# Side-chain recognition between a nanobody and ribosomal protein S3AE

The target is ribosomal protein S3AE: MTPTPALRQPCPPGACDCGREALLENADSDARILRLTRAEEKRLLERLENLESLADLEKMQQRIYEQLGLRVAVAPGFNEVRSMRGMAVQIDTLPGLCRKTRQAIPTAIRRALEKRPEIAYSLLNAHDLFRDT

The starting nanobody, numbered sequentially along its chain, is: EVQLVESGGGVVQPGRSLRLSCAASGFTLSEYFIHWVRQAPGKGLEWIGNILFQGTPLYNPSLKSLVTISRDDSTNTLYLQMNSLRAEDTAIYYCARSLKPYGVADIRHLAYWGKGTLVTVSS

Computed backbone of the complex, before any changes:
Amino acid sequence: MTPTPALRQPCPPGACDCGREALLENADSDARILRLTRAEEKRLLERLENLESLADLEKMQQRIYEQLGLRVAVAPGFNEVRSMRGMAVQIDTLPGLCRKTRQAIPTAIRRALEKRPEIAYSLLNAHDLFRDT
Amino acid sequence: EVQLVESGGGVVQPGRSLRLSCAASGFTLSEYFIHWVRQAPGKGLEWIGNILFQGTPLYNPSLKSLVTISRDDSTNTLYLQMNSLRAEDTAIYYCARSLKPYGVADIRHLAYWGKGTLVTVSS
């Protein structure tokens, strides 16, 4: 069991402008996002692509917030009357969060919702109180 | 203390427009999910839409063409613009805040509610 996780390696020169170094230089900043190494990111994305239920999604969103300080939101989309794929997935912009990662997390979640549309239906039903009246 | 105060309700003629406000205090609007919800006389709650931390609103599809939600972070205020009002839009309009700053936008877990503002659409 590892007591202290490794920090994410610097991006290749010119690859992104996430502000990793500025974050590390500021002792008062929340640097938890840097605990998401590239290996951990791969595991996270695979886990998110294989969500099993709405409760599983909520559990993962909670873990991401607690461990990384990153807010992930899922809500019905504005065109999504009873749609199986119509979920808005939003994610914070944080210092230290690479743009590729910020794009990949919502993509993984949307793929999971496409694989298991019952998750999306549960959420849509919660927002459409008049759907069957 | 977390507070949400709706205002701007009143009596309006059909076909007219009305803008409601929701003034928030005790928290920053952009950190939570904020929803507009209405309740017509004798009916259950109807979700109108919400706004998430990126500031892009999401709408109940049946109401999308009639409403616009916006947020002014400098005044910590949420707005609901309603156009082409109909008698069936007569309701008490509430704004409500989620419990957590993350997760699914689940209307069933709205923790803080305003007192509501009445909109009556009548000739």

All structures and changes in binding described here are computed predictions, not measurements.

## CDR3 along the target strand

The first design changes the nanobody's alanine 105 to proline. The alanine rests against target Ala75, and its backbone hydrogen-bonds to target His127 and the Val74 backbone. The replacement is predicted to destabilize the complex greatly, and the starting sequence remains the working design. No reliable binding mode emerges, probably because proline lacks the amide hydrogen and flexibility needed for backbone pairing.

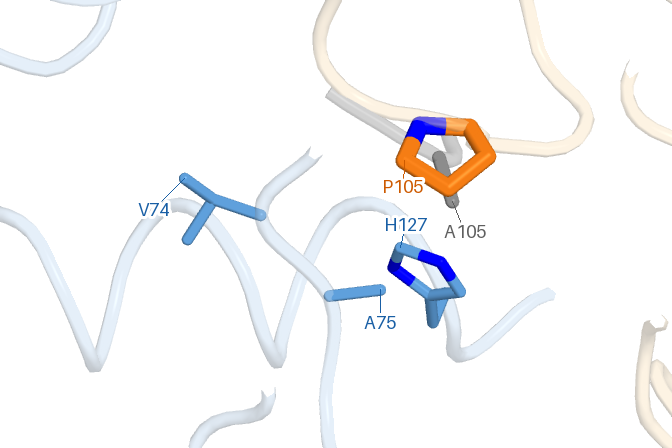
Alanine 105 to proline near target Val74, Ala75 and His127, with the old side chain gray, the new one orange and target residues blue. In every panel, a dashed line is a polar contact in that particular model; the text follows the consensus of the predictions, so the two can differ.

## CDR1 and the flanking contacts

The next design changes serine 30 to glutamate and leucine 58 to arginine. The serine grazes target Arg71, while the leucine, in CDR2, lies against target Ala88. The calculation favors the pair, and both enter the working design. The Glu30 backbone bonds to Arg71, Arg58 keeps the Ala88 contact, and binder Arg108 gains a salt bridge to target Glu58. Neither replacement can be credited alone.

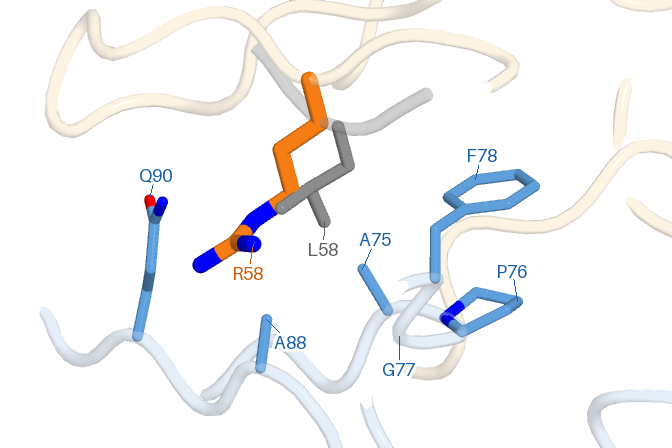
Leucine 58 to arginine, with target Ala75 through Phe78, Ala88 and Gln90.

Glutamate 31 to arginine comes with histidine 109 to threonine. The glutamate backbone bonds to target Arg71, and the histidine just reaches target Glu58. The combination is predicted to be deleterious. Arg31 keeps the bond but brings positive charge beside Arg71, while Thr109 has no steady partner. Repulsion is a plausible cause, although the histidine's loss may contribute.

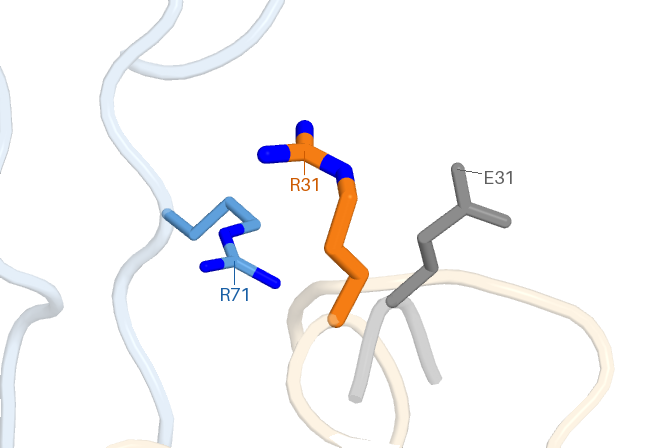
Glutamate 31 to arginine beside target Arg71.

## The helix bearing His127 and Phe130

Isoleucine 107 to methionine alters a CDR3 residue that sits against target His127 and Phe130. The replacement is predicted to stabilize the complex and is carried forward. Methionine only brushes His127 here, so the contacts do not explain the gain.

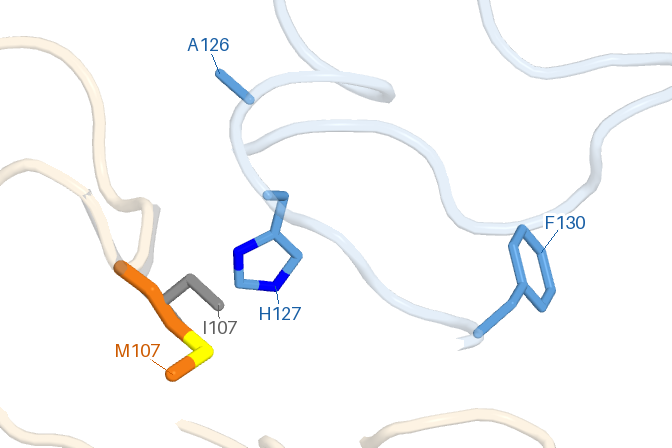
Isoleucine 107 to methionine, with target Ala126, His127 and Phe130.

## The target face around Ala88 and Gln90

One design combines glutamine 54 to glutamate, arginine 58 to asparagine and aspartate 106 to threonine. The glutamine touches target Gln90 and bonds to it through its backbone. The arginine now contacts target Ala75 and Ala88 and bonds to the Pro76 and Gly86 backbones, while the aspartate meets target Pro76 and His127. The calculation disfavors the set. Thr106 reaches more of the target helix, but Glu54 loses its backbone bond and Asn58 makes only glancing contacts, losses that may outweigh the gain.

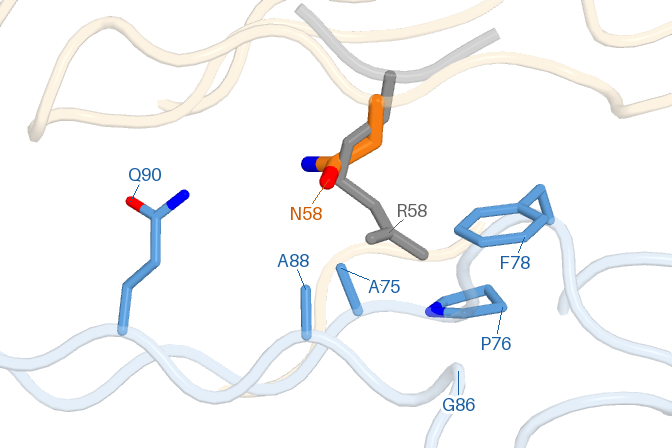
Arginine 58 to asparagine, with target Ala75, Pro76, Gly86, Ala88 and Gln90.

Arginine 58 to leucine, on its own, restores the starting residue in place of the one bonded to target Pro76 and Gly86. The change is predicted to be neutral, and the working design keeps arginine. Leucine lies against target Gly77 and Ala88, suggesting that nonpolar contact can stand in for those hydrogen bonds.

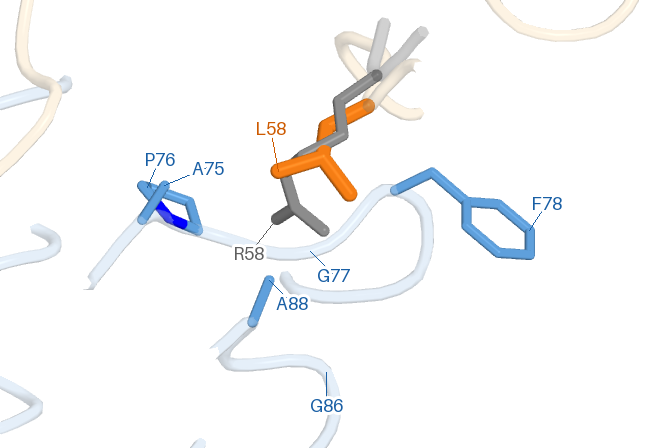
Arginine 58 to leucine, with target Pro76, Gly77, Gly86 and Ala88.

Leucine 52 to phenylalanine is paired with arginine 108 to asparagine. The leucine touches target Gln90, and the arginine contacts target Ala126 while forming the Glu58 salt bridge. The design is strongly disfavored by the calculation. Phe52 reaches target Ala73, but binder Phe53 loses contact with target Val72 and Ala73. Asn108 bonds to the Ala126 backbone without replacing the salt bridge. Crowding between the rings, the lost charge pair or both could be responsible.

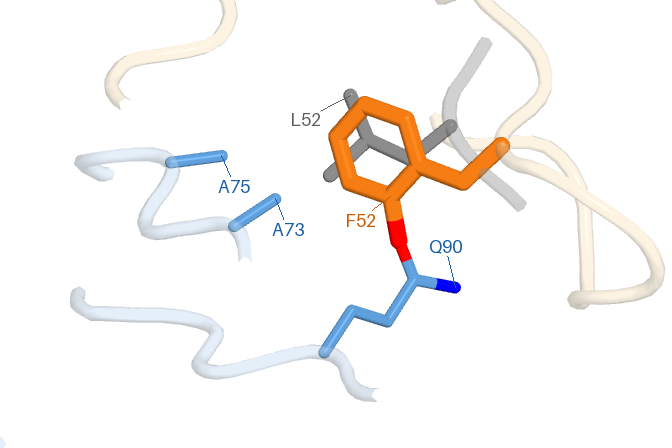
Leucine 52 to phenylalanine, with target Ala73, Ala75 and Gln90.

## CDR1 near target Arg71 and Ala73

Glutamate 30 to serine reverts a residue whose backbone bonds to target Arg71. The predicted effect is neutral, and Glu30 stays. Serine makes only faint contact, while binder Glu31 settles against Arg71, perhaps compensating. Thus neither Glu30 nor Arg58 appears individually necessary in this background.

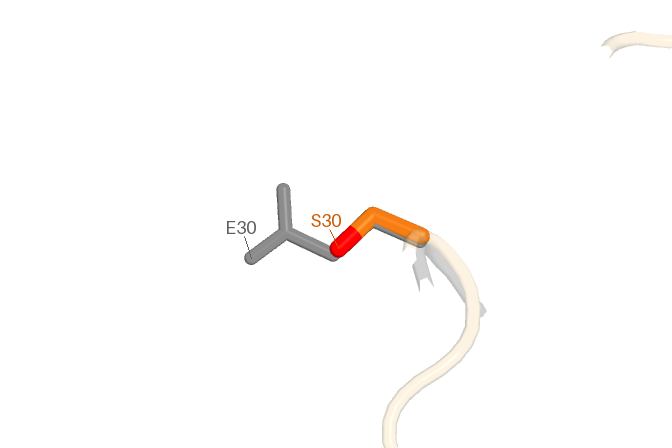
Glutamate 30 to serine, with no target residue near enough to be drawn.

Phenylalanine 33 to valine and leucine 52 to threonine alter side chains resting on target Ala73 and Gln90, respectively. Together they are predicted to be highly deleterious. The nanobody cannot be placed with confidence. The shorter side chains may leave this surface poorly covered, but their separate effects are unknown.

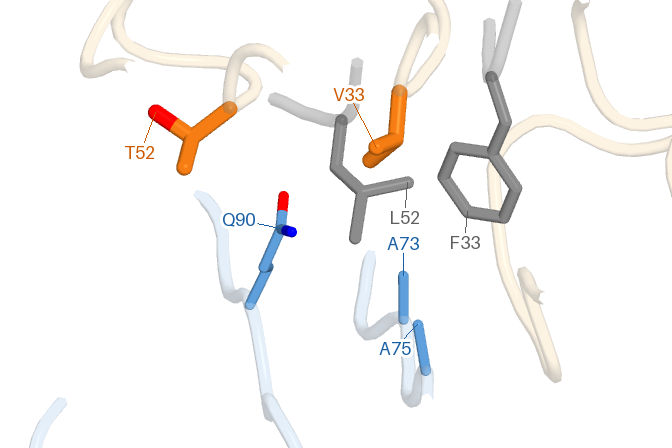
Leucine 52 to threonine and phenylalanine 33 to valine, with target Ala73, Ala75 and Gln90.

## CDR3 between strand and helices

Glycine 103 to leucine adds a side chain where the binder backbone hydrogen-bonds to target Gln61 and the backbones of Val72 and Val74. A large destabilization is predicted. Leucine touches target Glu58, but those bonds disappear, as do some CDR2 contacts. Close approach to the strand probably depends on glycine's small size or backbone freedom.

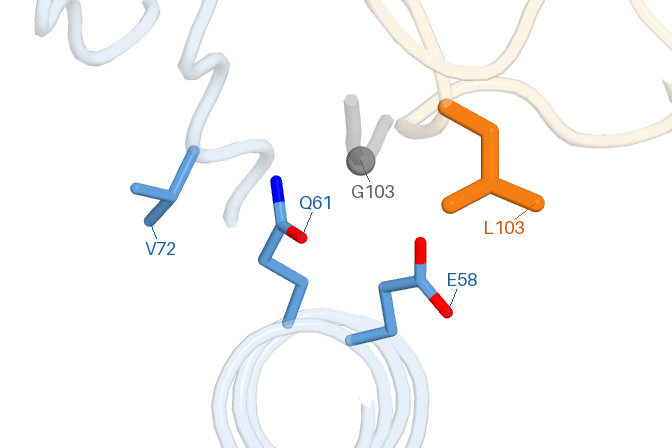
Glycine 103 to leucine, with target Glu58, Gln61 and Val72.

Glycine 103 to alanine puts just a methyl group at the same strand contact. It comes with arginine 58 to asparagine, at the position touching target Ala75 and Ala88. The calculation strongly disfavors this design and finds no dependable arrangement of the complex. Even a methyl may be too large, although Asn58, present in an earlier disfavored design, could share the blame.

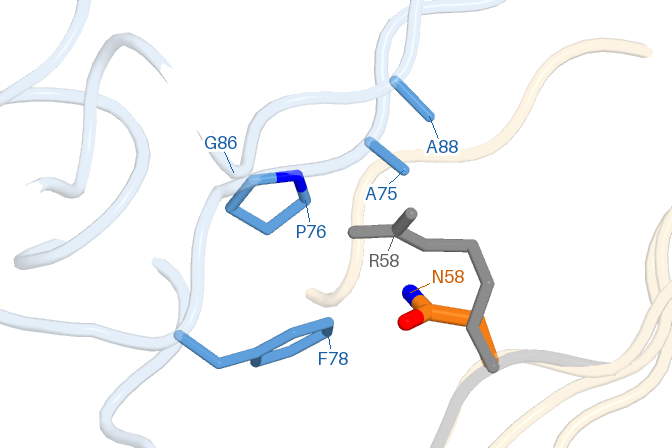
Arginine 58 to asparagine, laid onto the earlier design's pose, with target Ala75, Pro76, Gly86 and Ala88.

Lysine 100 to glycine removes a side chain that only skims target Gln62. The replacement is predicted to destabilize the complex severely. Gly100 has no lasting target contact, and binder Phe53 and Arg58 lose some of theirs. Lysine's direct contact hardly accounts for so large an effect; glycine may instead loosen the shape of CDR3.

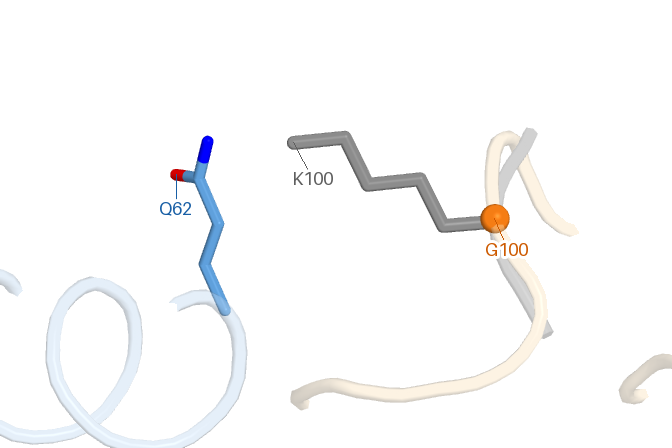
Lysine 100 to glycine near target Gln62.

Methionine 107 to alanine accompanies arginine 108 to glycine. The methionine lightly touches target His127, and the arginine engages target Glu58 and Ala126. The pair is predicted to be strongly deleterious. Ala107 and binder Val37 meet target Phe130, but the salt bridge is gone. Both designs lacking Arg108 fare poorly, which suggests that it matters, though neither isolates it.

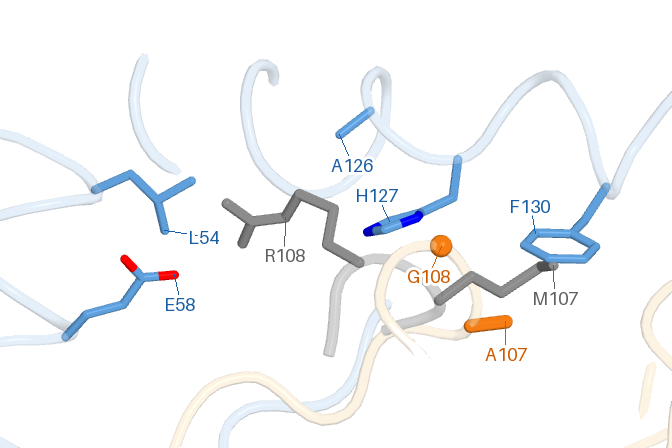
Arginine 108 to glycine and methionine 107 to alanine, with target Glu58, Ala126, His127 and Phe130.

## CDR2 and the target loop around Phe78

Three adjacent replacements come together: threonine 56 to leucine, proline 57 to threonine and arginine 58 to leucine. The old threonine and proline have no steady partners, whereas the arginine contacts target Ala75, Pro76, Gly86 and Ala88. The combination is predicted to be beneficial and becomes the working design. Leu56 lies against target Arg82 and Gln90, the Thr57 backbone bonds to target Asn79, and Leu58 spans target Ala75, Gly77, Asn79 and Ala88. Since Leu58 alone is predicted to be neutral, the gain probably involves position 56, 57 or both, perhaps in concert with it.

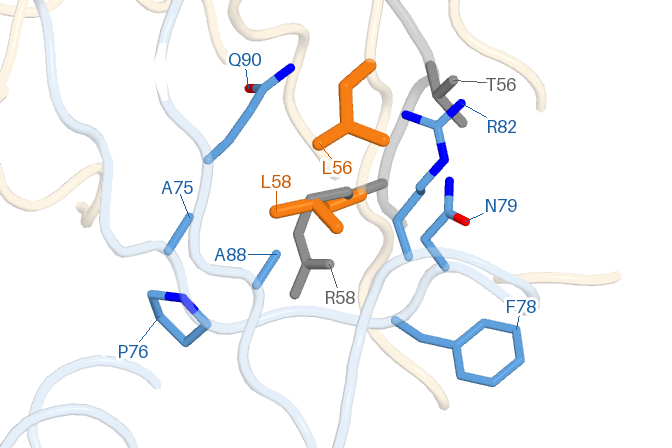
Arginine 58 to leucine and threonine 56 to leucine, with target Ala75, Asn79, Arg82, Ala88 and Gln90.

Phenylalanine 33 to tyrosine and tyrosine 59 to phenylalanine add one hydroxyl and remove another. The first residue rests on target Ala73, and the second pairs backbones with target Phe78. The calculation shows no clear preference, so the working design is unchanged. Both contacts persist, suggesting that neither depends on the hydroxyl.

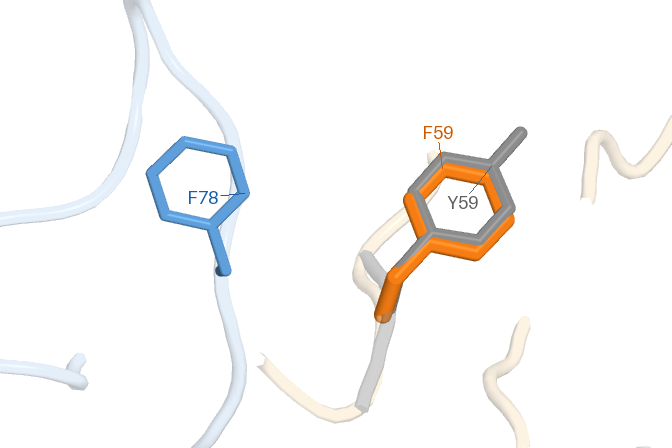
Tyrosine 59 to phenylalanine beside target Phe78.

## Rings along the target strand

Phenylalanine 53 to threonine is combined with glycine 103 to phenylalanine. Phe53 covers target Arg71 through Ala73 and Gln90 through Asp92, while Gly103 pairs with the strand. The design is predicted to destabilize the complex greatly, and no trustworthy binding geometry results. Bulk at position 103 could suffice, as the leucine variant suggests, so the cost of losing Phe53 remains unresolved.

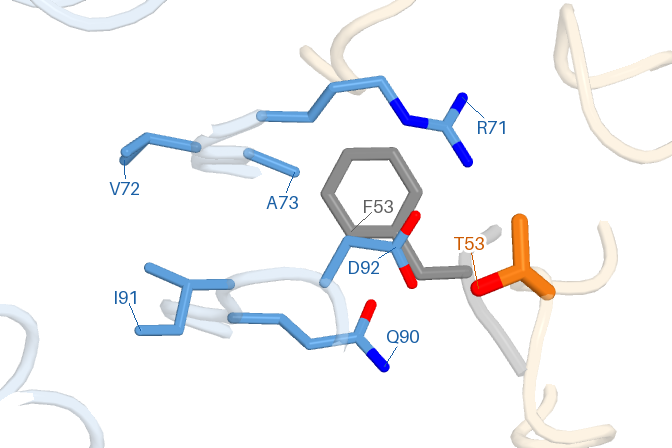
Phenylalanine 53 to threonine, laid onto the earlier design's pose, with target Arg71 through Ala73 and Gln90 through Asp92.

Leucine 58 to tyrosine comes with proline 101 to asparagine. The leucine touches target Ala75, Gly77, Asn79 and Ala88; the proline rests on target Tyr65 and bonds through its backbone to Arg71. The calculation disfavors the pair. Tyr58 retains those contacts and adds a hydrogen bond to target Gln90, while binder Phe53 loses its own. Asn101 leans on Arg71 instead of Tyr65. Losing proline's contact or rigidity may be costly, as may the disturbance around Phe53.

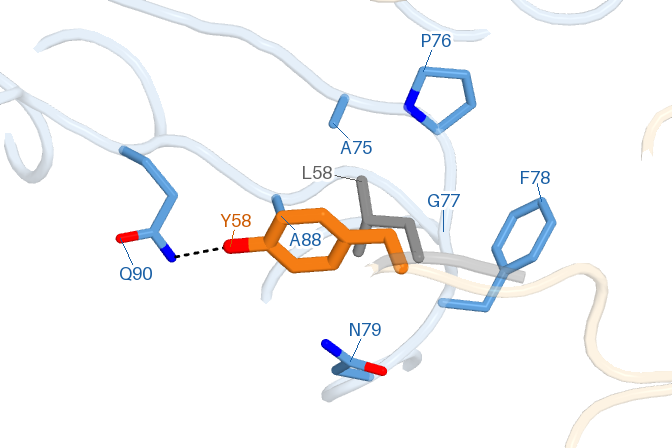
Leucine 58 to tyrosine, with target Ala75 through Asn79, Ala88 and Gln90.

## The interface as a whole

The best design carries serine 30 to glutamate, threonine 56 to leucine, proline 57 to threonine and isoleucine 107 to methionine, with leucine again at position 58. The calculation favors it strongly over the start.

Its sequence is: EVQLVESGGGVVQPGRSLRLSCAASGFTLEEYFIHWVRQAPGKGLEWIGNILFQGLTLYNPSLKSLVTISRDDSTNTLYLQMNSLRAEDTAIYYCARSLKPYGVADMRHLAYWGKGTLVTVSS

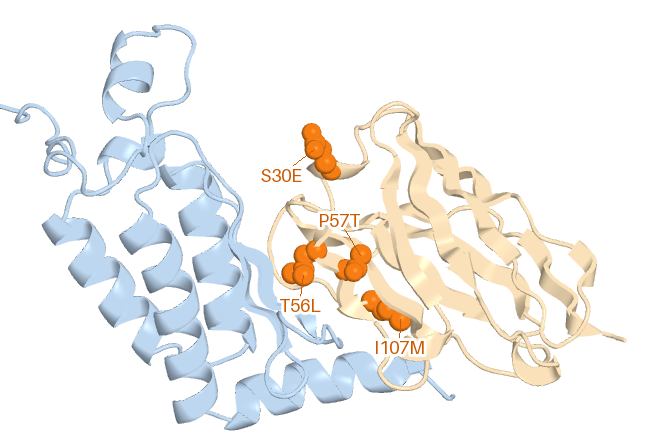
The whole final complex, with the target pale blue, the binder pale orange and side chains that differ from the start as orange spheres.

The predictions favor a binder whose CDR3 backbone pairs with the target strand at Val72 and Val74, using glycine at 103 and alanine at 105. Around this pairing, binder Pro101, Tyr102 and Val104 lie against the target helices, and Arg108 offers positive charge to target Glu58. Lysine is preferred to glycine at 100, and methionine to isoleucine at 107, for reasons that direct contacts leave unclear.

On the adjoining face, the favored binder has aromatic rings at 33 and 53 over target Ala73, retains Leu52, and engages the target loop with Leu56, Thr57 and Leu58. Position 30 accepts serine or glutamate, and arginine can serve at 58 alongside the original Thr56 and Pro57.

The clearest features to avoid are a bulky side chain at 103, proline at 105 and glycine at 100. With less certainty, because the evidence comes from combined replacements, the predictions also argue against shrinking 33 and 52 together, removing Arg108, using asparagine at 58 or placing positive charge beside target Arg71.